# Mutating a nanobody against Heyndrickxia coagulans catalase

The target is catalase from Heyndrickxia coagulans, possibly a single domain of it: MMLPDTRKVGVILGSQFNGPKVAAVVKGLQAAGVQPVIISDKAGDLKGTDGTVFEATETFLTSSSVLFDAIYAAGGQGSTPAFEKNAAQFIHEAFMHYKAIGATFDGVVFLEKANLLNQAGVVTGEDPRQFTEEFVKAIAADRHWDRRLI

The starting binder is a nanobody, numbered sequentially rather than by an antibody scheme: QVQLQESGGGLVQTGGSLRLSCKASGRTSSIQATAWSRQAPGKQREFVASILPGISLKYYSGSVKGRFTVSRDNAKETVYLQMNDLKPEDSAVYYCAAALTLPRGTDLGEYDYWGRGTQVTVSS

Computed backbone of the complex, before any changes:
Amino acid sequence: MMLPDTRKVGVILGSQFNGPKVAAVVKGLQAAGVQPVIISDKAGDLKGTDGTVFEATETFLTSSSVLFDAIYAAGGQGSTPAFEKNAAQFIHEAFMHYKAIGATFDGVVFLEKANLLNQAGVVTGEDPRQFTEEFVKAIAADRHWDRRLI
Amino acid sequence: QVQLQESGGGLVQTGGSLRLSCKASGRTSSIQATAWSRQAPGKQREFVASILPGISLKYYSGSVKGRFTVSRDNAKETVYLQMNDLKPEDSAVYYCAAALTLPRGTDLGEYDYWGRGTQVTVSS
């Protein structure tokens, strides 16, 4: 019996994220067998709005979208303007390789600015459970070959 | 089965620091979360901090936020509580606890295994 490959999701996150809702999504991803990896502009603790804390174990310098099966833009504020630029590049690269892209809450702004909404395998939502279910289905489809690259 | 052993307690002056350790043994791969709680004489046990290392998530109670940090050394199966800027109201017996399922929040009732505790005393 071979161990199944664990799908990995790069979670782009800044400070002051919606603590309860982002935590619900990340827990849901892990429960579905997907390994979340927190990525930000610096390593270390990111504090959410309600005292929820995620530790960023990767940065935009130590990681790239090639390492992940999907990208989730979870929102929050970076420590510098470089956060938005680097997040946009990370998402763009994943999109160009036909990967599933998800965004919730204030993270949706990245997809809006990049005109990625309504593309194949791009999932958004306001309800953490419903979003997570739809995003996991997009991850399971692997690559979204009917996507229009822009 | 999981066994938990706290250490690092002691007597410290107000404003001082301590680092508590929670060493896990047994079926440690089943642990999804580790929490710190505390109980002062005459008070109910209260949540202090927790770490869910598989998803890089931490929680802190309001009374310790900004002063305490929870962390984990994966190689040693040890969770730490770094306590800075200690106050007399932080005096308590500190317990660590482990959960075999992901907790939904800070409810200590979701924790399955408990250590024996370590005393922290903060003098004025």
């Amino acid at each position: 019996m071979m161990l199944p490959d664990t799908r990995k999701v790069g979670v782009i996150l800044g400070s002051q994220f919606n603590g309860p809702k982002v935590a619900a999504v990340v827990k849901g991803l892990q429960a579905a067998g997907v390994q979340p990896v927190i990525i930000s502009d610096k390593a270390g603790d990111l504090k959410g709005t309600d005292g929820t804390v995620f530790e960023a174990t990767e940065t935009f310098l130590t990681s790239s979208s090639v390492l992940f099966d999907a990208i989730y833009a979870a929102g929050g504020q970076g420590s510098t303007p470089a956060f938005e630029k680097n997040a946009a590049q990370f998402i763009h690269e994943a999109f160009m390789h036909y990967k599933a892209i998800g965004a919730t809450f204030d993270g949706v702004v990245f997809l809006e600015k990049a005109n990625l909404l309504n593309q194949a395998g791009v999932v958004t939502g306001e309800d953490p459970r419903q979003f997570t279910e739809e995003f996991v289905k997009a991850i399971a489809a692997d690559r979204h070959w009917d996507r229009r690259l822009i | 089965q999981v066994q938990l052993q706290e250490s690092g307690g002691g007597l410290v002056q107000t404003g001082g620091s301590l680092r508590l350790s929670c060493k896990a043994s047994g079926r440690t791969s089943s642990i999804q979360a580790t929490a710190w709680s505390r109980q002062a004489p005459g008070k109910q046990r209260e949540f202090v901090a927790s770490i869910l290392p598989g998803i890089s998530l931490k929680y802190y109670s309001g009374s310790v936020k900004g002063r305490f940090t929870v962390s984990r050394d994966n190689a040693k199966e040890t969770v730490y509580l770094q306590m800075n800027d200690l106050k007399p109201e932080d005096s308590a017996v500190y317990y660590c606890a482990a959960a075999l399922t992901l907790p939904r929040g800070t409810d200590l009732g979701e924790y399955d295994y408990w250590g024996r505790g370590t005393q922290v005393t903060v003098s004025s």

Nothing here is measured in the lab: structures and outcomes alike are computed predictions.

1. The first trial makes two mutations in the binder's CDR2, p.Ser56Gly and p.Lys58Pro. Ser56 and Lys58 rest against target strand residues Glu55 and Val53, respectively, and hydrogen-bond to them backbone to backbone; Lys58 also forms a salt bridge with target Asp45. The predicted effect is strongly negative, and the starting design remains the current lead. No reliable pose emerges, so new contacts cannot be read. Proline lacks a backbone NH and glycine is very flexible, so either could disrupt the strand pairing.

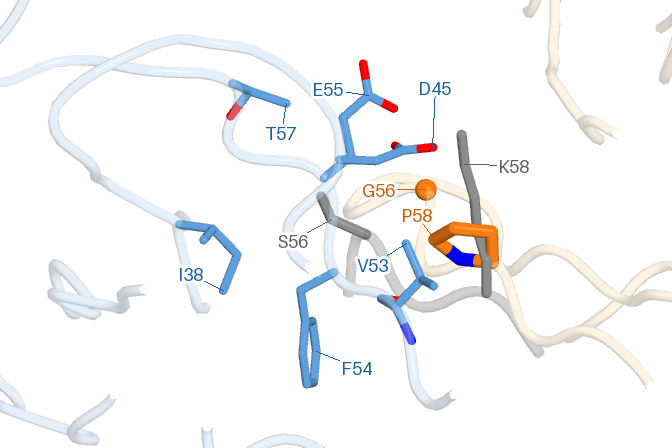
Mutations p.Ser56Gly and p.Lys58Pro are laid onto the earlier design's pose, with old side chains gray, new ones orange, and target residues including Asp45, Val53 and Glu55 blue. In every panel, a dashed line is a polar contact in that particular model; the description keeps to bonds found in a majority of the models.

2. In CDR3, p.Arg104Glu reverses the charge of a residue that makes a backbone hydrogen bond to Lys27, on a target helix. The variant comes out ahead in the prediction and becomes the current lead. Glu104 makes the same bond, so the contacts do not explain the gain. A plausible reason is electrostatic, since a negative side chain should suit the neighborhood of a lysine better than a positive one.

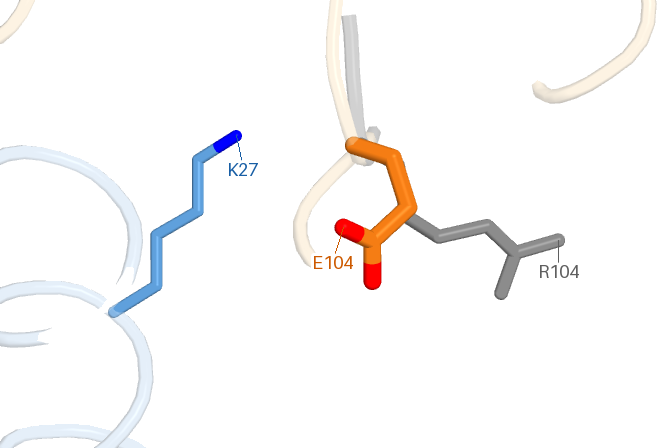
Mutation p.Arg104Glu is shown with target Lys27.

3. Mutation p.Ile55Thr puts a smaller, polar side chain in CDR2, where Ile55 nestles among target Val26, Lys27 and Gln30 of the helix and Pro36 of a strand. The predicted effect is negative, so isoleucine stays. Thr55 keeps the helix contacts but misses Pro36. Elsewhere, binder Leu57 and Lys58 gain contact with target Lys27 and Glu55, respectively, while binder Leu102 leaves target Gln30. Threonine probably fills this largely nonpolar site less well.

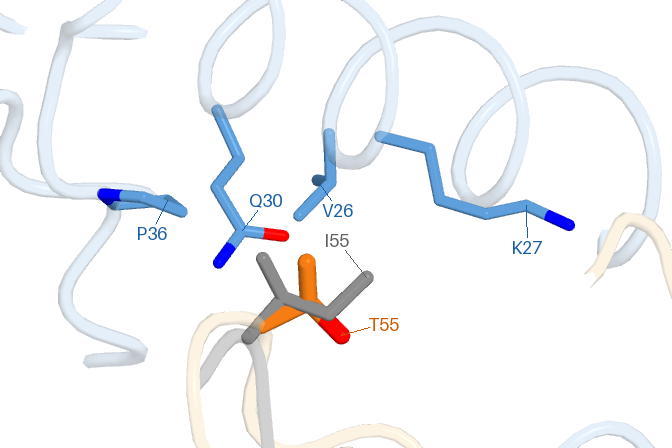
Target Val26, Lys27, Gln30 and Pro36 are drawn around p.Ile55Thr.

4. This trial combines p.Lys58Tyr and p.Tyr59Glu in CDR2. In the current lead, Lys58 forms salt bridges with target Asp45 and Glu55 and pairs with Val53, while Tyr59 hydrogen-bonds to target Lys27 and leans on Thr52. The prediction is essentially unchanged, and neither mutation is kept. Tyr58 retains the backbone bond and packing with Val53 and hydrogen-bonds to Glu55. Glu59 forms a salt bridge with Lys27, which binder Leu57 now also touches. The new polar contacts may roughly offset those lost.

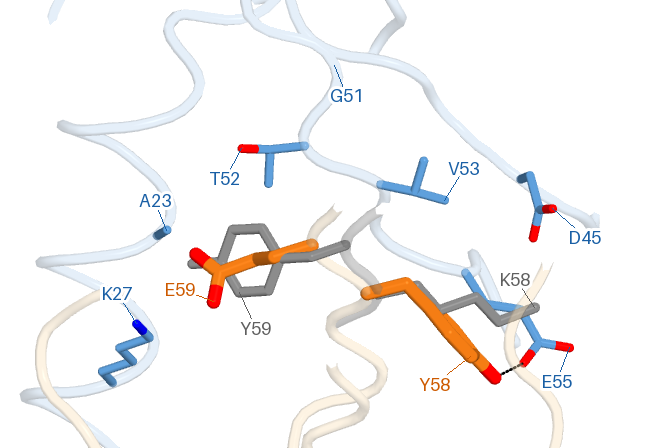
Mutations p.Lys58Tyr and p.Tyr59Glu appear with target residues including Lys27, Asp45, Thr52, Val53 and Glu55.

5. Next come p.Gly54Lys and p.Leu57Met, both in CDR2. Gly54 only grazes target Gln30 and Pro36, and Leu57 lies against target Phe54. The predicted effect is positive, and both mutations enter the current lead. Lys54 makes a backbone hydrogen bond to target Gln35, while Met57 spans target Ala23 and Lys27 on the helix and Thr52 and Phe54 on the strand. Binder Tyr59 trades its hydrogen bond to Lys27 for contact with target Gly51, and binder Tyr60 pairs its backbone with that of Gly51. Methionine's flexible reach may seat the loop better, although this trial cannot separate the two mutations.

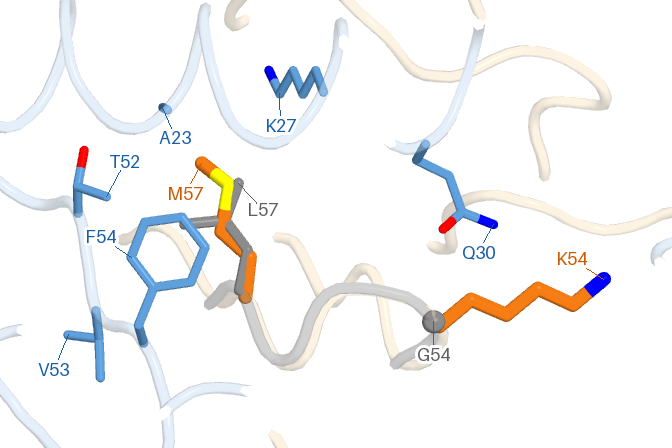
Mutations p.Gly54Lys and p.Leu57Met are shown with target residues including Ala23, Lys27, Gln30, Thr52 and Phe54.

6. Mutation p.Leu52Asp in CDR2 is paired with p.Pro103Phe in CDR3. Leu52 brushes target Lys27, and Pro103 makes a backbone hydrogen bond to the same lysine. The pair comes out behind in the prediction and is dropped. Asp52 forms no salt bridge with Lys27 and merely skims target Gln30. Phe103 keeps the backbone bond, but binder Leu102 loses its contact with Lys27. The cost could come from a poorly compensated charge, an altered CDR3 shape, or both.

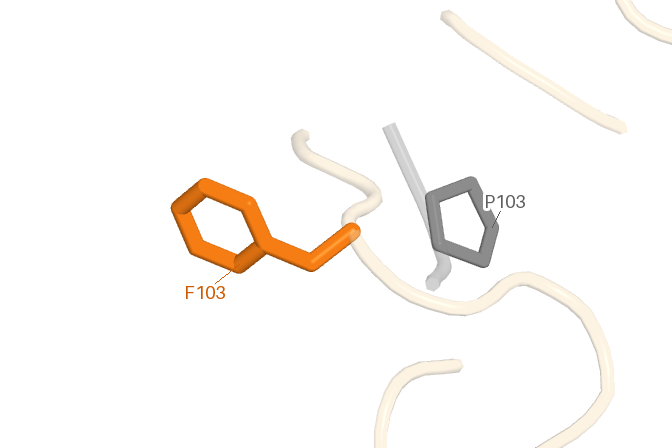
Mutation p.Pro103Phe is shown with no target residue near enough to draw.

7. Two CDR2 positions change with p.Ser56Gly and p.Tyr59Asn. Ser56 rests against target Glu55 and pairs with its backbone, while Tyr59 covers target Gly51 and Thr52. In the prediction this variant falls far behind, leaving the current lead in place. Gly56 keeps only the backbone bond, and Asn59 finds no lasting contact. Binder Tyr60 loses its bond to Gly51, although binder Lys58 gains packing against target Asp45. A looser backbone and the missing ring may both weaken the strand pairing, in unknown shares.

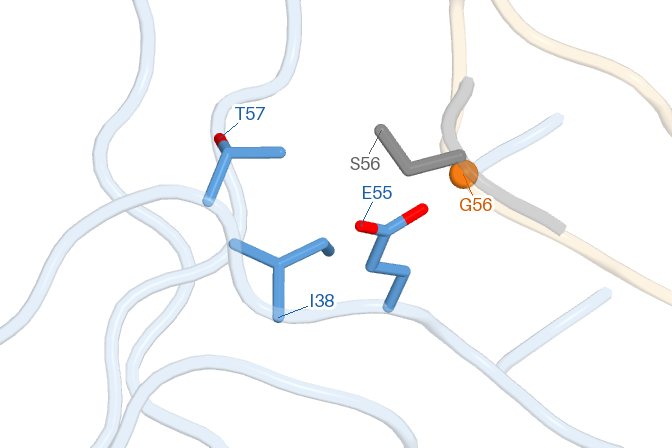
Target Ile38, Glu55 and Thr57 accompany p.Ser56Gly.

8. Mutation p.Pro103Thr alone replaces the CDR3 proline whose backbone hydrogen-bonds to target Lys27. Its predicted effect is negative, and proline is retained. Thr103 still makes that bond, so the contacts offer no explanation. Proline's ring restricts backbone rotation and may hold the loop in a useful shape.

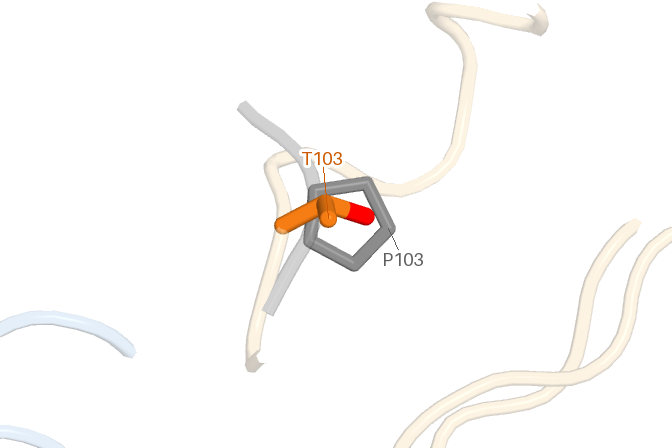
The view of p.Pro103Thr has no target residue within drawing range.

9. With p.Ile55Trp, a large aromatic side chain replaces the CDR2 isoleucine that now sits among target Val26, Gln30 and Pro36. The variant comes out far behind in the prediction and is discarded. It cannot be placed on the target with confidence, so its contacts are unknown. The space between helix and strand is probably too small for an indole ring, however hydrophobic.

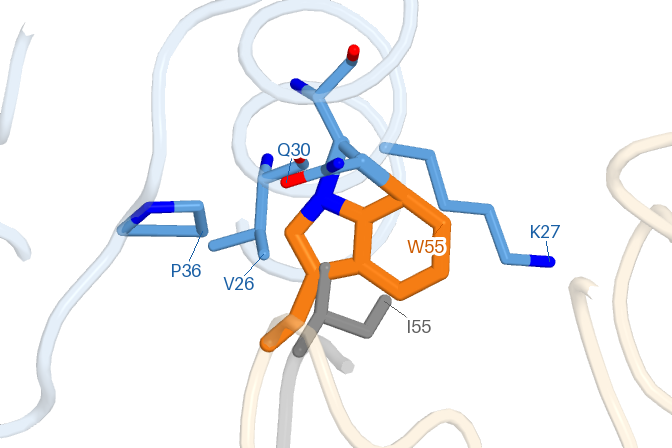
Mutation p.Ile55Trp is drawn with target Val26, Lys27, Gln30 and Pro36.

10. Mutation p.Tyr59Gly removes the CDR2 ring that lies over target Gly51 and Thr52, where a loop leads into the strand. The predicted effect is negative, and Tyr59 stays. Gly59 makes only a glancing contact with Gly51. Lost packing and added flexibility are likely causes. Tyrosine may not be the only option, since glutamate, with its own salt bridge, is tolerated within the pair of trial 4.

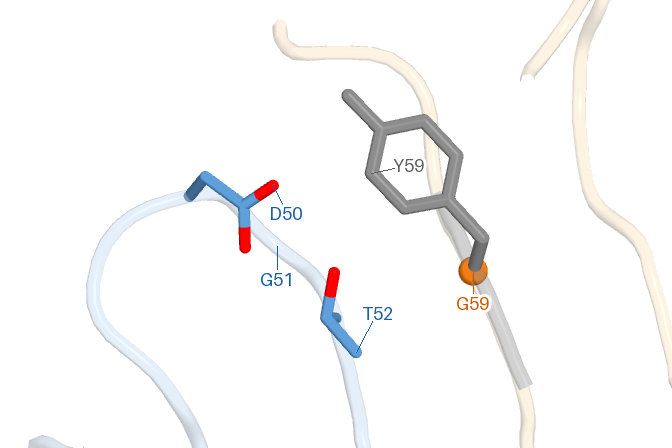
Target Asp50, Gly51 and Thr52 are shown beside p.Tyr59Gly.

11. In CDR2, p.Lys54Thr replaces the lysine that makes a backbone hydrogen bond to target Gln35. The variant comes out about level in the prediction, and the current lead keeps Lys54. Thr54 lacks that bond and only brushes target Gln30. This suggests that neither the bond nor the positive charge contributes much.

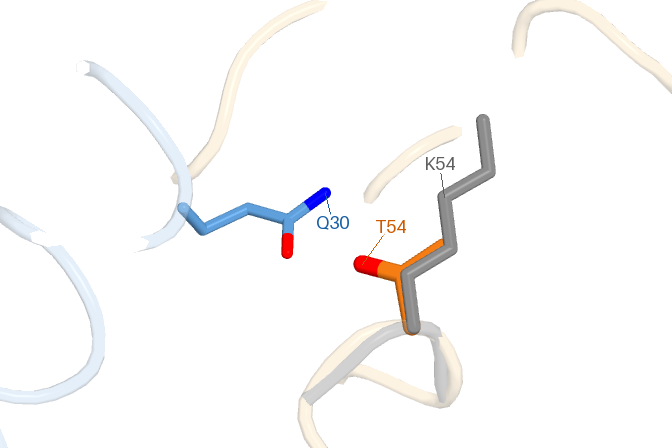
Mutation p.Lys54Thr appears with target Gln30.

12. Mutation p.Ile55Leu substitutes an isomer for the CDR2 isoleucine that contacts target Val26, Gln30 and Pro36. Leucine comes out behind in the prediction and is not kept. Like threonine in trial 3, it touches target Val26, Lys27 and Gln30 but not Pro36. Because size and hydrophobicity hardly change, the site appears to select for side-chain shape.

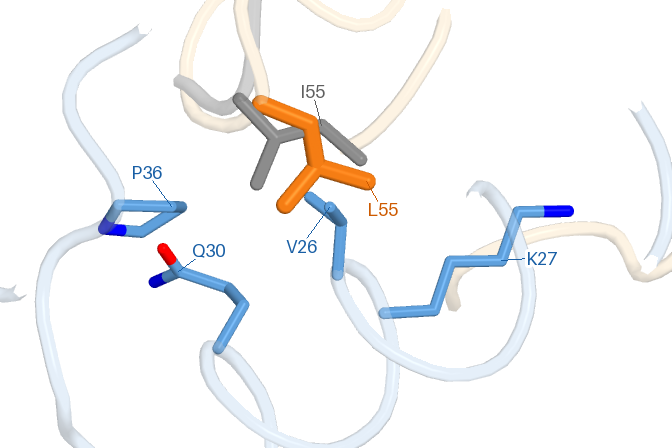
The view of p.Ile55Leu includes target Val26, Lys27, Gln30 and Pro36.

13. Mutation p.Met57Leu restores the original CDR2 residue where methionine contacts target Ala23, Lys27, Thr52 and Phe54. The predicted effect is negative, so Met57 remains. Leu57 reaches only Phe54, and binder Tyr59 regains its hydrogen bond to Lys27 while leaving target Gly51. This reversal isolates one mutation of trial 5 and supports a contribution from methionine itself, probably because its unbranched chain reaches both helix and strand.

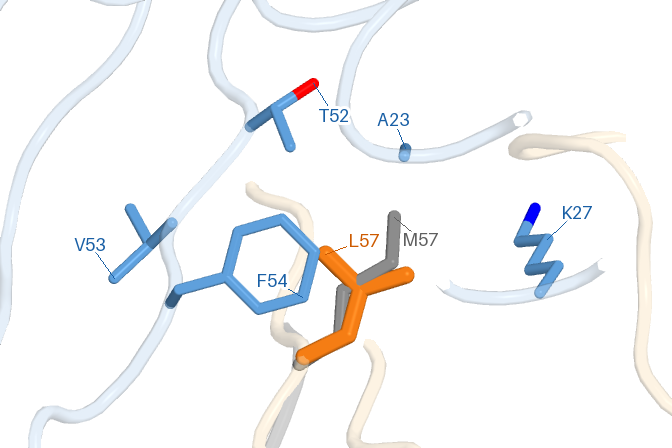
Mutation p.Met57Leu is shown with target Ala23, Lys27, Thr52, Val53 and Phe54.

14. In CDR3, p.Pro103His places an imidazole side chain where proline makes its backbone hydrogen bond to target Lys27. The prediction puts the variant behind the current lead, which stands. His103 preserves the bond, so again the contacts do not account for the result. Phenylalanine, threonine and histidine all free the backbone from proline's constraint, which fits a role for Pro103 in shaping the loop.

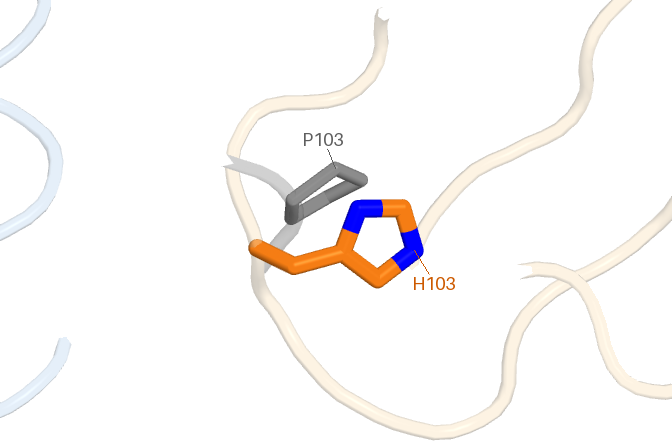
No target residue lies close enough to be drawn with p.Pro103His.

15. Mutation p.Leu52Met changes the CDR2 leucine that only lightly meets target Lys27. The predicted effect is positive, and the variant becomes the current lead. Met52 now packs against Lys27. A lysine carries a stretch of nonpolar methylene groups below its charged tip, and the longer methionine probably reaches that surface more easily than leucine does.

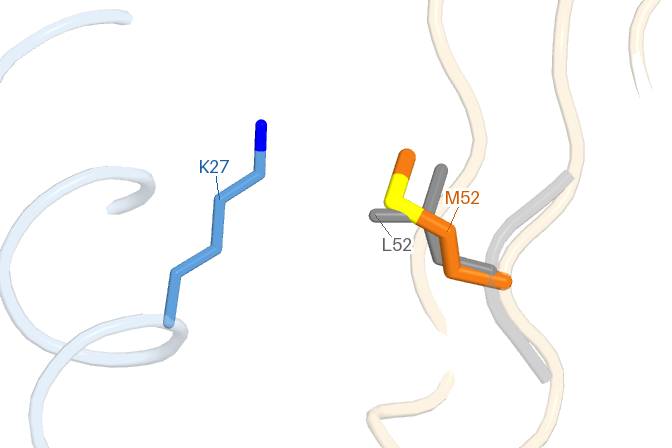
Target Lys27 is drawn beside p.Leu52Met.

16. Mutation p.Ile55Ala trims to a methyl group the CDR2 side chain lodged against target Val26, Gln30 and Pro36. The predicted effect is strongly negative, and the mutation is rejected. Ala55 only skims those residues and target Phe54. Binder Lys54 loses its bond to target Gln35 and binder Ser56 its packing against target Glu55, although binder Lys58 gains packing against target Val53. An underfilled site seems to loosen the neighboring contacts too.

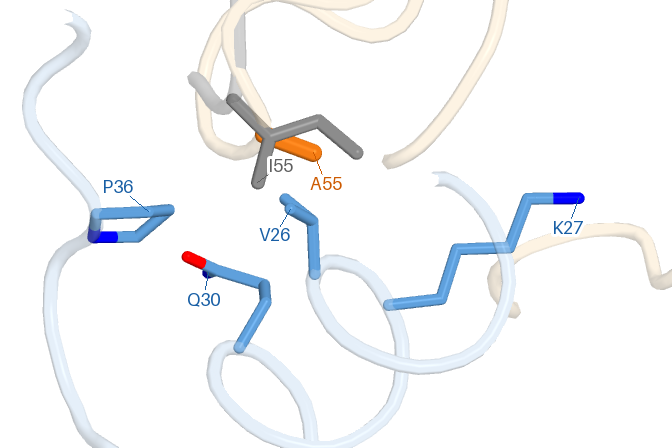
Mutation p.Ile55Ala appears with target Val26, Lys27, Gln30 and Pro36.

The best design overall is that of trial 15, carrying p.Leu52Met, p.Gly54Lys, p.Leu57Met and p.Arg104Glu. It comes out far ahead of the starting design in the prediction, and its interface is modelled with confidence.

Its sequence is: QVQLQESGGGLVQTGGSLRLSCKASGRTSSIQATAWSRQAPGKQREFVASIMPKISMKYYSGSVKGRFTVSRDNAKETVYLQMNDLKPEDSAVYYCAAALTLPEGTDLGEYDYWGRGTQVTVSS

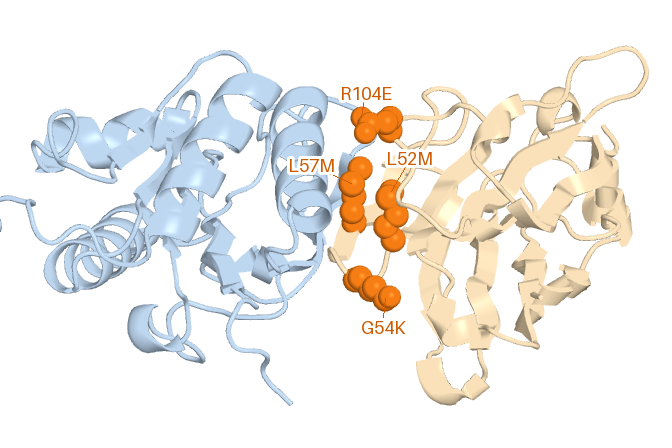
The whole final complex shows the target in pale blue and the binder in pale orange, with side chains that differ from the start as orange spheres.

Against this target, the predictions favor a binder whose CDR2 runs along a strand while packing against the adjacent helix. Binder Ser56, Lys58 and framework Tyr60 pair their backbones with target Glu55, Val53 and Gly51, respectively. Binder position 55 prefers isoleucine, which fits among target Val26, Gln30 and Pro36. Methionine is favored over leucine at binder position 57, where it spans helix and strand, and at position 52, where it meets target Lys27. Binder position 59 appears to need a side chain that engages the target, as tyrosine does at Gly51 and Thr52.

In CDR3, whose backbone bonds to target Lys27, the predictions favor proline at 103 and glutamate over arginine at 104. There is more freedom at binder position 54, which accepts lysine or threonine, and at 58 and 59, where tyrosine and glutamate together do about as well as the original pair. The changes to avoid are shrinking, enlarging or reshaping Ile55, stripping the side chain from Tyr59, and replacing Pro103. Glycine at 56, proline at 58, asparagine at 59 and aspartate at 52 also warrant caution, although each is tested only alongside another mutation.